Student: The site I'm asking about, on an archaeal NusA-like transcription termination signal-binding factor, poses a mixed chemical problem. A greasy helix face sits beside an acidic side chain and a polar loop with exposed backbone. How can one small nanobody satisfy oil, charge and backbone polarity at once? Here are the two chains, with residues counted sequentially along each one rather than by an antibody numbering scheme.
Target sequence: MGKITFNADIIGLISLFETLTQAQVKDCVMREESLLFIVNENEIGKAVGKKGVNVRRLEDRLRKRIRVVEFNPDVSRFVRNLIMPYQAKSVIVEEGIITIIPDDHKSRGMLIGKNASILRFNESIVKRYFKDITEMKVV
Starting nanobody: EVQLVESGGGLVQAGESLRLSCAASGSTIENVSLGWYRQPPGKQREGVAAILKSGNIVYAESVKGRFAISKANAKNTVYLQMNSLRPEDTAVYYCKVIVGRRAYWGQGTQVTVSS

Tutor: First, a caution: the structures and the binding outcomes here are computational predictions, not measurements, and they would need experimental confirmation. Now look at how the template, meaning the best design so far, divides the work. In the starting model, the binder's Tyr37, Ala50 and Val58 pack on the target's Ile11, and binder Leu52 packs on target Ile14. Binder Ser33 hydrogen-bonds to target Glu18, and binder Lys96 to target Ser15. In CDR2, the side chains of binder Ser54 and Asn56 hydrogen-bond to the backbone of target Val25 and Lys26. CDR3 covers target Ser15 and Gln22.

Student: Take CDR3 first. What does a design with Ile98→Tyr and Arg101→Gln do?

Tutor: It is strongly disfavored by the calculation, so the template stays as it is. There, binder Ile98 packs on target Ser15 and binder Arg101 packs on target Gln22. The new design yields no trustworthy placement, so its contacts can't be compared. Tyr is bulkier than Ile, and Gln lacks Arg's positive charge; either change might hurt, and the pair can't be separated.

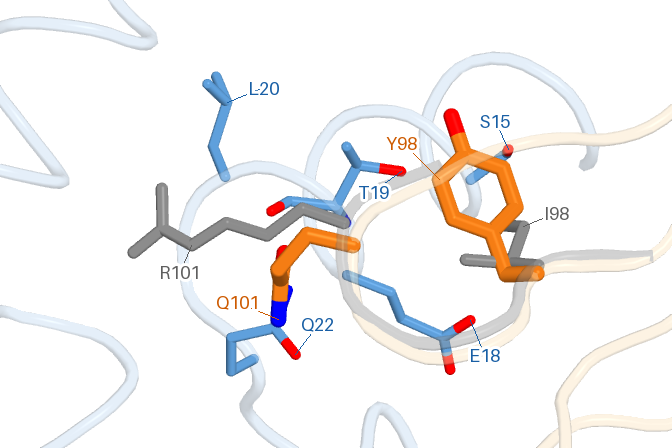
Ile98→Tyr and Arg101→Gln in the binder, with the variant laid onto the earlier pose near target Ser15, Glu18 and Gln22; old side chains are gray, new ones orange and target residues blue. Each close-up shows one of several predicted models, with close polar atoms joined by dashes; the text counts only contacts that most of the models share.

Student: And Val32→Leu in CDR1, together with Lys53→Arg and Asn56→Ser in CDR2?

Tutor: This design is predicted to boost binding, and it becomes the template. Binder Lys53 only packs on target Gln24. Arg53 instead uses its side chain to hydrogen-bond to the backbone of target Gln22, while its own backbone bonds to target Glu18. Ser56 keeps the bond that Asn56 makes to the backbone of target Lys26, and the unchanged binder Ser54 gains packing on target Gln24. Residue 32 has no steady target contact either way. Arg offers more hydrogen-bonding groups than Lys, which may help, but the three substitutions are not tested apart.

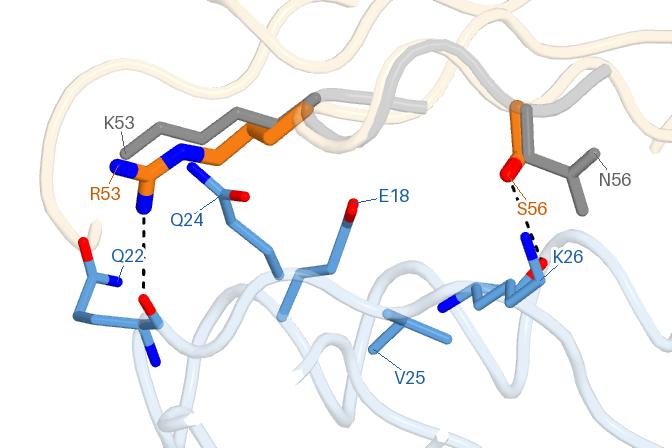
Lys53→Arg and Asn56→Ser in the binder, near target Glu18, Gln22, Gln24 and Lys26.

Student: What about Ser54→Glu with Ser56→Gly, both in CDR2?

Tutor: Predicted binding falls sharply, and the template is kept. Its Ser54 packs on target Gln24 and reaches the backbone of target Val25 with a side-chain hydrogen bond; Ser56 makes a similar bond to the backbone of target Lys26. The model finds no reliable pose for the new pair. One likely factor is that Gly has no side chain with which to make the Ser56 bond, though Glu54 could be equally responsible.

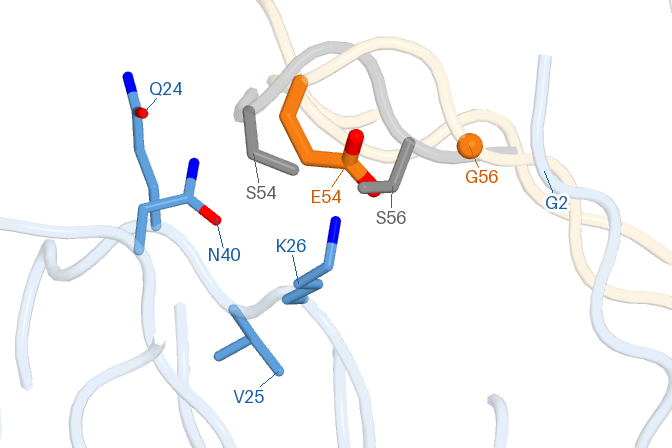
Ser54→Glu and Ser56→Gly in the binder, near target Gln24, Val25, Lys26 and Asn40.

Student: Suppose CDR2 carries Ala50→Leu, Ser54→Tyr and Tyr59→Phe?

Tutor: The calculation strongly disfavors this design, and the template doesn't change. Binder Ala50 and Tyr59 merely graze target Ile11, whereas Ser54 holds target Gln24 and the backbone of Val25. No dependable placement emerges for the variant. Leu50 and Tyr54 are both larger than the residues they replace, so crowding is a plausible cause, but the model doesn't say where.

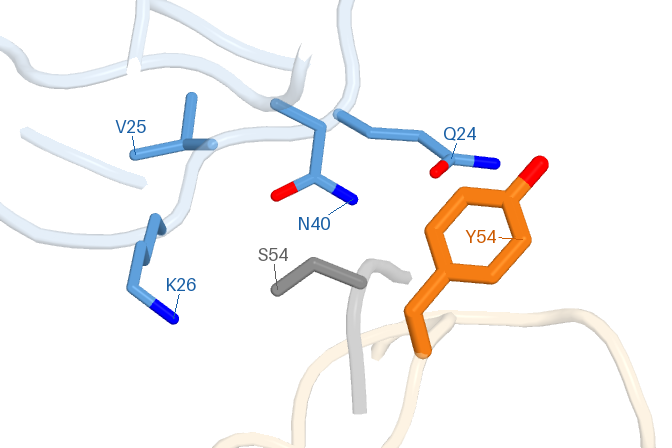
Ser54→Tyr in the binder, with the variant laid onto the earlier pose near target Gln24, Val25, Lys26 and Asn40.

Student: Back in CDR3, what follows from Ile98→Val, Gly100→Leu and Arg101→Lys?

Tutor: Predicted binding is essentially unchanged, so the template stays. That is surprising given the contacts. Val98 loses Ile98's packing on target Ser15, and Leu100 loses the backbone hydrogen bond that Gly100 makes to target Gln22. Lys101 still packs on Gln22 but gives up Arg101's side-chain bond to the backbone of target Leu20. Elsewhere, binder Arg53 loses its backbone bond to target Glu18, and binder Ser54 its packing on target Gln24. The contacts don't explain why so many losses cost so little.

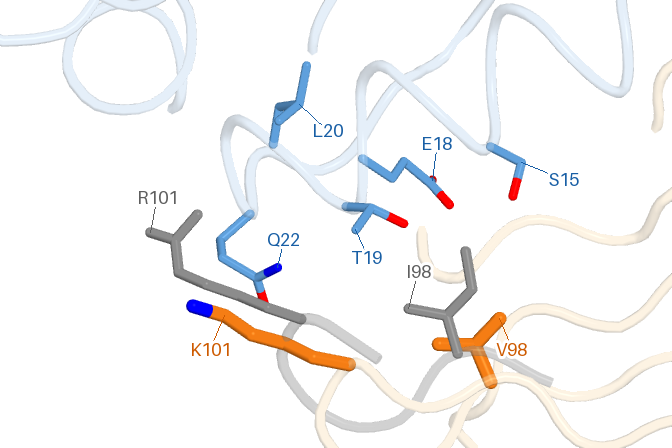
Ile98→Val and Arg101→Lys in the binder, near target Ser15, Thr19, Leu20 and Gln22.

Student: Now Ser54→Tyr again, this time with Tyr59→Leu?

Tutor: It is predicted to diminish binding greatly, and the template holds. Here the model does show contacts: Tyr54 hydrogen-bonds to target Gln24 and Asn40 and packs on target Val25 and Lys26. Yet the whole binder sits differently, and Leu59 grazes target Phe6 instead of Ile11. Perhaps the bulky Tyr54 fits only if the nanobody shifts. More contacts at one position need not mean a better interface.

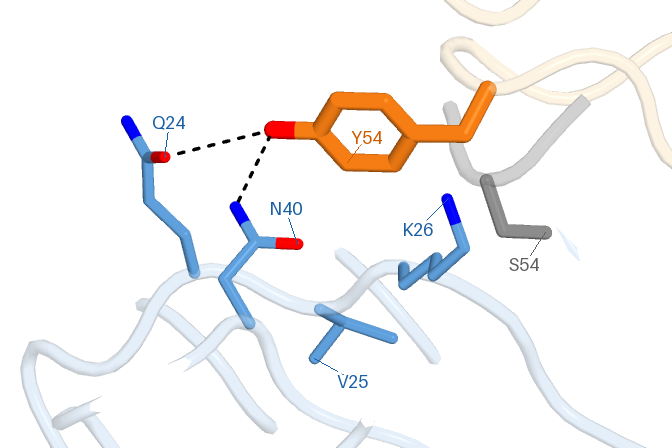
Ser54→Tyr in the binder, with the old binder laid onto the new pose near target Gln24, Val25, Lys26 and Asn40.

Student: How does Ser33→Asp in CDR1 fare, alongside Leu52→Tyr in CDR2?

Tutor: Very poorly in the calculation, so neither is carried forward. Binder Ser33 hydrogen-bonds to target Glu18, and binder Leu52 packs on target Ile14 and Val25. The modelled pose of the new design can't be trusted. Asp33 would place a negative charge near the negative Glu18, so repulsion is a reasonable suspicion, but Tyr52 may contribute too.

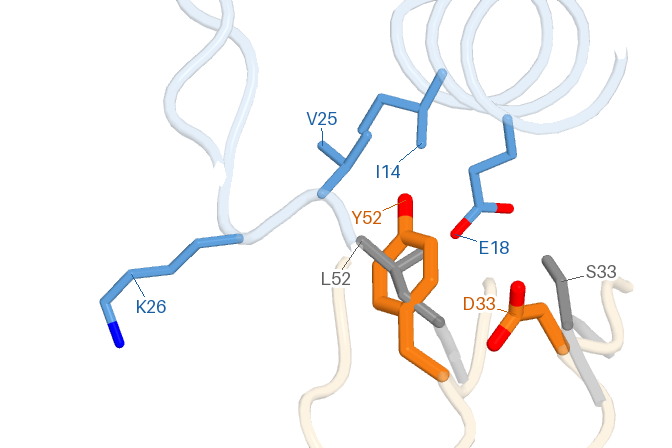
Ser33→Asp and Leu52→Tyr in the binder, with the variant laid onto the earlier pose near target Ile14, Glu18 and Val25.

Student: What if Arg53→Tyr and Ser54→Arg are made side by side?

Tutor: This is heavily disfavored by the calculation, and the template remains. Binder Arg53 bonds to target Glu18 through its backbone and to the backbone of target Gln22 through its side chain; Ser54 serves target Gln24 and Val25. With the pair replaced, no convincing pose appears. Positive charge moves from position 53 to 54, which may suit the site poorly, though the model doesn't show how.

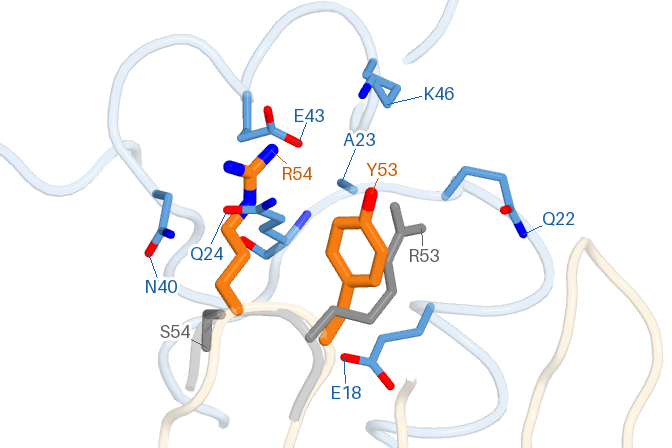
Arg53→Tyr and Ser54→Arg in the binder, with the variant laid onto the earlier pose near target Glu18, Gln22, Gln24 and Lys46.

Student: Consider Ser33→Thr in CDR1 and Ala103→Glu in CDR3.

Tutor: This design is predicted to boost binding and becomes the template. Thr33 keeps Ser33's hydrogen bond to target Glu18 and also packs on it, plausibly helped by its extra methyl group. Ala103 has no steady target contact, while Glu103 hydrogen-bonds to target Ser15. Against that, binder Arg53 loses its backbone bond to Glu18. Credit can't be divided between the two substitutions.

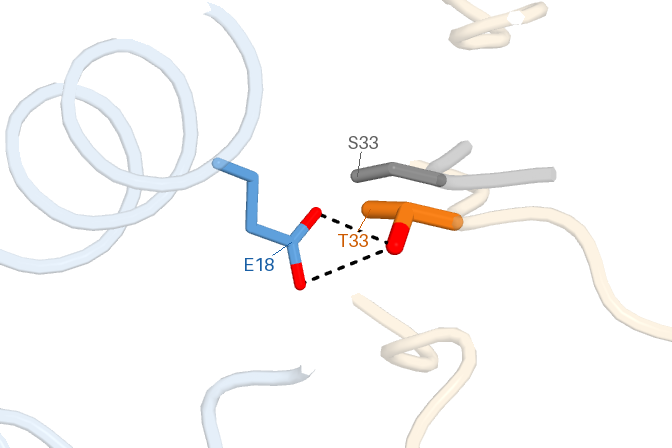
Ser33→Thr in the binder, near target Glu18.

Student: Then Leu34→Val in CDR1 with Val99→Lys in CDR3?

Tutor: Again the prediction is improved binding, and the template is updated. Neither position steadily touches the target, before or after, so any benefit is presumably indirect. Binder Tyr37 gains a hydrogen bond to target Ser15, and binder Arg53 gains packing and a salt bridge with target Glu18. In exchange, three contacts disappear: Thr33's packing on Glu18, Leu52's packing on target Val25, and Glu103's bond to Ser15. The contacts don't show how the substitutions cause this rearrangement.

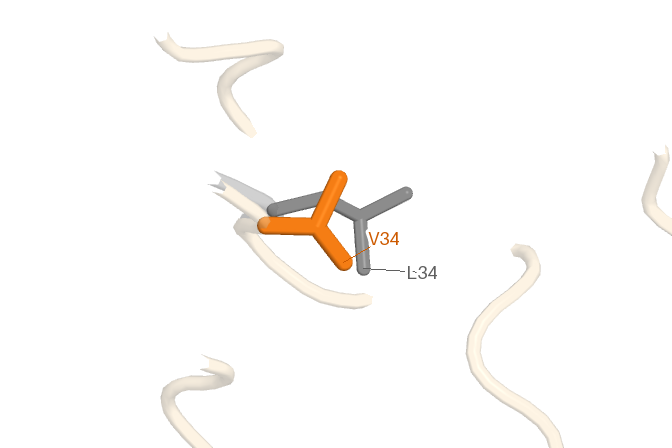
Leu34→Val in the binder, with no target residue close enough to be drawn.

Student: What happens with Thr33→Met and Arg101→Gly?

Tutor: A large drop in predicted binding, so the template is retained. Binder Thr33 hydrogen-bonds to target Glu18; Met33 packs on target Ile14 and Ser15 instead. Arg101's side chain bonds to the backbone of target Thr19 and Leu20 and packs on Gln22, while Gly101 only brushes Thr19 and Gln22. Neither newcomer has a side chain suited to replacing those hydrogen bonds, a likely part of the loss. Binder Tyr37 also loses its bond to Ser15, and binder Arg53 and Ile98 their packing on Glu18.

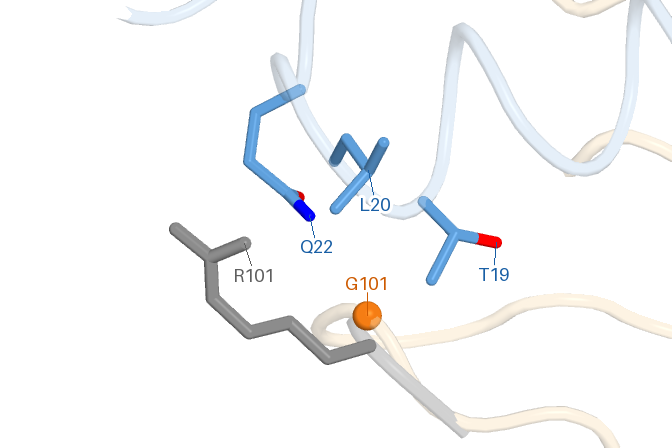
Arg101→Gly in the binder, near target Thr19, Leu20 and Gln22.

Student: And a design with Val58→Pro, Tyr59→Trp and Gly100→Ala?

Tutor: It is predicted to diminish binding, plainly though not drastically, and the template stands. Pro58 still packs on target Ile11 and Ile14, as Val58 does, and Trp59 grazes Ile11 just like Tyr59. Ala100, however, loses Gly100's backbone hydrogen bond to target Gln22. Binder Glu103 regains its bond to target Ser15, but Tyr37 loses its own, and Arg53 and Ile98 stop packing on target Glu18. These losses fit the weaker prediction without singling out a substitution.

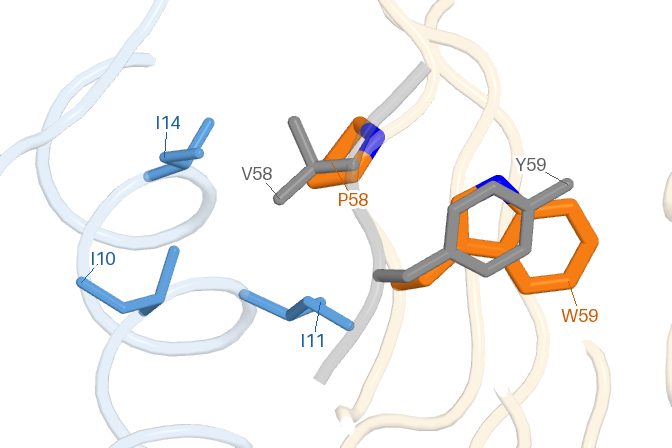
Val58→Pro and Tyr59→Trp in the binder, near target Ile10, Ile11 and Ile14.

Student: How about Arg53→Lys, Ser56→Phe and Gly100→Glu?

Tutor: The calculation disfavors it strongly, and the template is unchanged. Lys53 packs on target Gln24 but loses Arg53's salt bridge with target Glu18 and its bond to the backbone of Gln22. Phe56 packs on target Lys26, Asp27 and Tyr129, yet being nonpolar it can't replace Ser56's hydrogen bond to the Lys26 backbone. Glu100 barely reaches Gln22. Binder Glu103 gains a bond to target Ser15, while Tyr37 loses one; Ser54 and Ile98 lose packing on target Gln24 and Glu18, respectively. The cause could lie with any of the three.

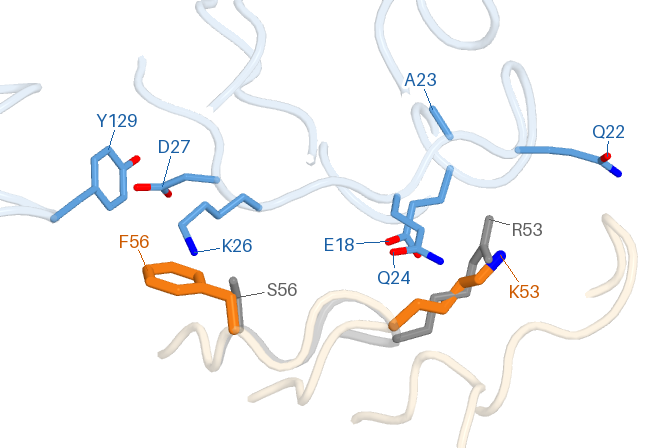
Arg53→Lys and Ser56→Phe in the binder, near target Glu18, Gln22, Lys26 and Tyr129.

Student: Thr33→Ser and Leu52→Ile look like gentle swaps. What does the model say?

Tutor: It predicts much weaker binding, so Thr33 and Leu52 stay in the template. They hydrogen-bond to target Glu18 and pack on target Ile14, respectively. The variant has no reliable pose, and the contacts can't explain so large an effect. Ile is as greasy as Leu but differently shaped, which may matter against Ile14.

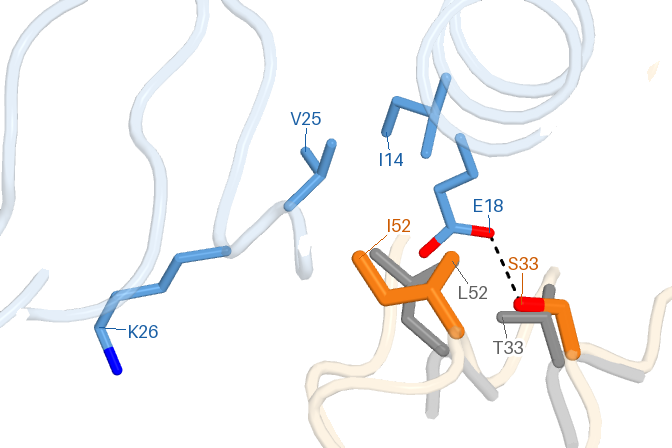
Leu52→Ile and Thr33→Ser in the binder, near target Ile14, Glu18, Val25 and Lys26.

Student: And Ser56→Asp with Arg101→Phe?

Tutor: Binding is predicted to suffer badly, and the template is kept. Asp56 forms a salt bridge with target Lys26 but loses Ser56's hydrogen bond to that residue's backbone. Phe101 still packs on target Gln22, but its nonpolar ring can't make Arg101's bonds to the backbone of Thr19 and Leu20. Binder Leu52 gains packing on Lys26 and Glu103 a bond to target Ser15, while Arg53 comes near the like-charged target Lys46. Binder Tyr37 loses its bond to Ser15, Ser54 its packing on Gln24, and Ile98 its packing on Thr19. The new salt bridge evidently doesn't compensate in the model.

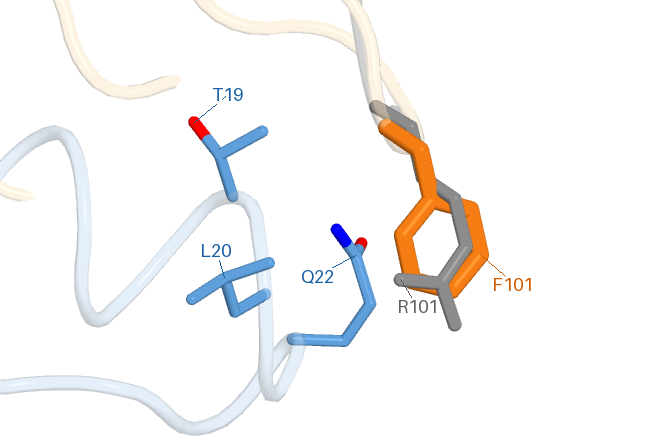
Arg101→Phe in the binder, near target Thr19, Leu20 and Gln22.

Student: So which design comes out on top overall?

Tutor: The one that became the template with Leu34→Val and Val99→Lys. It also carries Val32→Leu, Ser33→Thr, Lys53→Arg, Asn56→Ser and Ala103→Glu, and its predicted binding is far better than the starting design's.
Best design: EVQLVESGGGLVQAGESLRLSCAASGSTIENLTVGWYRQPPGKQREGVAAILRSGSIVYAESVKGRFAISKANAKNTVYLQMNSLRPEDTAVYYCKVIKGRREYWGQGTQVTVSS

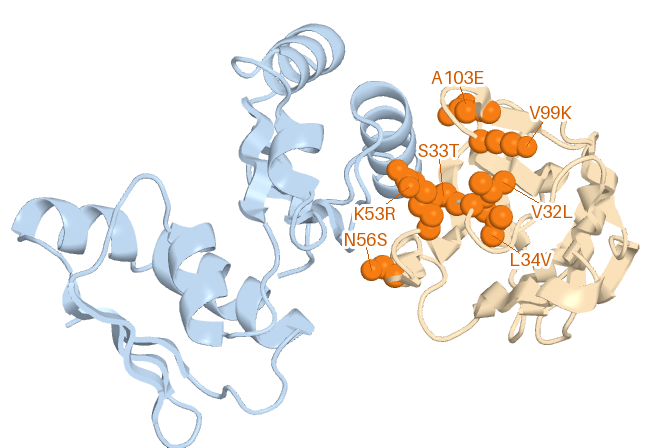
The whole final complex, with the target in pale blue, the binder in pale orange, and the side chains that differ from the start as orange spheres.

Student: What, then, does this target want from a binder?

Tutor: The predictions favor a greasy center with precise polar contacts around it. For the target's Ile11 and Ile14, keep binder Tyr37, Val58 and Leu52; both designs that replace Leu52 fare badly. Facing target Glu18, a small hydroxyl residue at 33, preferably Thr, and a positive Arg at 53 look best, while Asp33 risks repulsion.

Along the target's loop, small Ser residues at 54 and 56 reach the backbone of Val25 and Lys26. Every design with a larger residue at 54 does much worse, as do those with Gly, Phe or Asp at 56. In CDR3, Arg101 bonds to the backbone of Thr19 and Leu20. Lys is tolerated there in one design, but Gln, Gly and Phe appear only in poor ones. Ile98 and Gly100 are sensible defaults, though Val98 and Leu100 appear together in the design that breaks even.

Avoid trading a hydrogen bond to the backbone for bulk, or for a new charge, merely because it adds contacts. Hold all this with some doubt, since every design combines substitutions and none isolates a single one.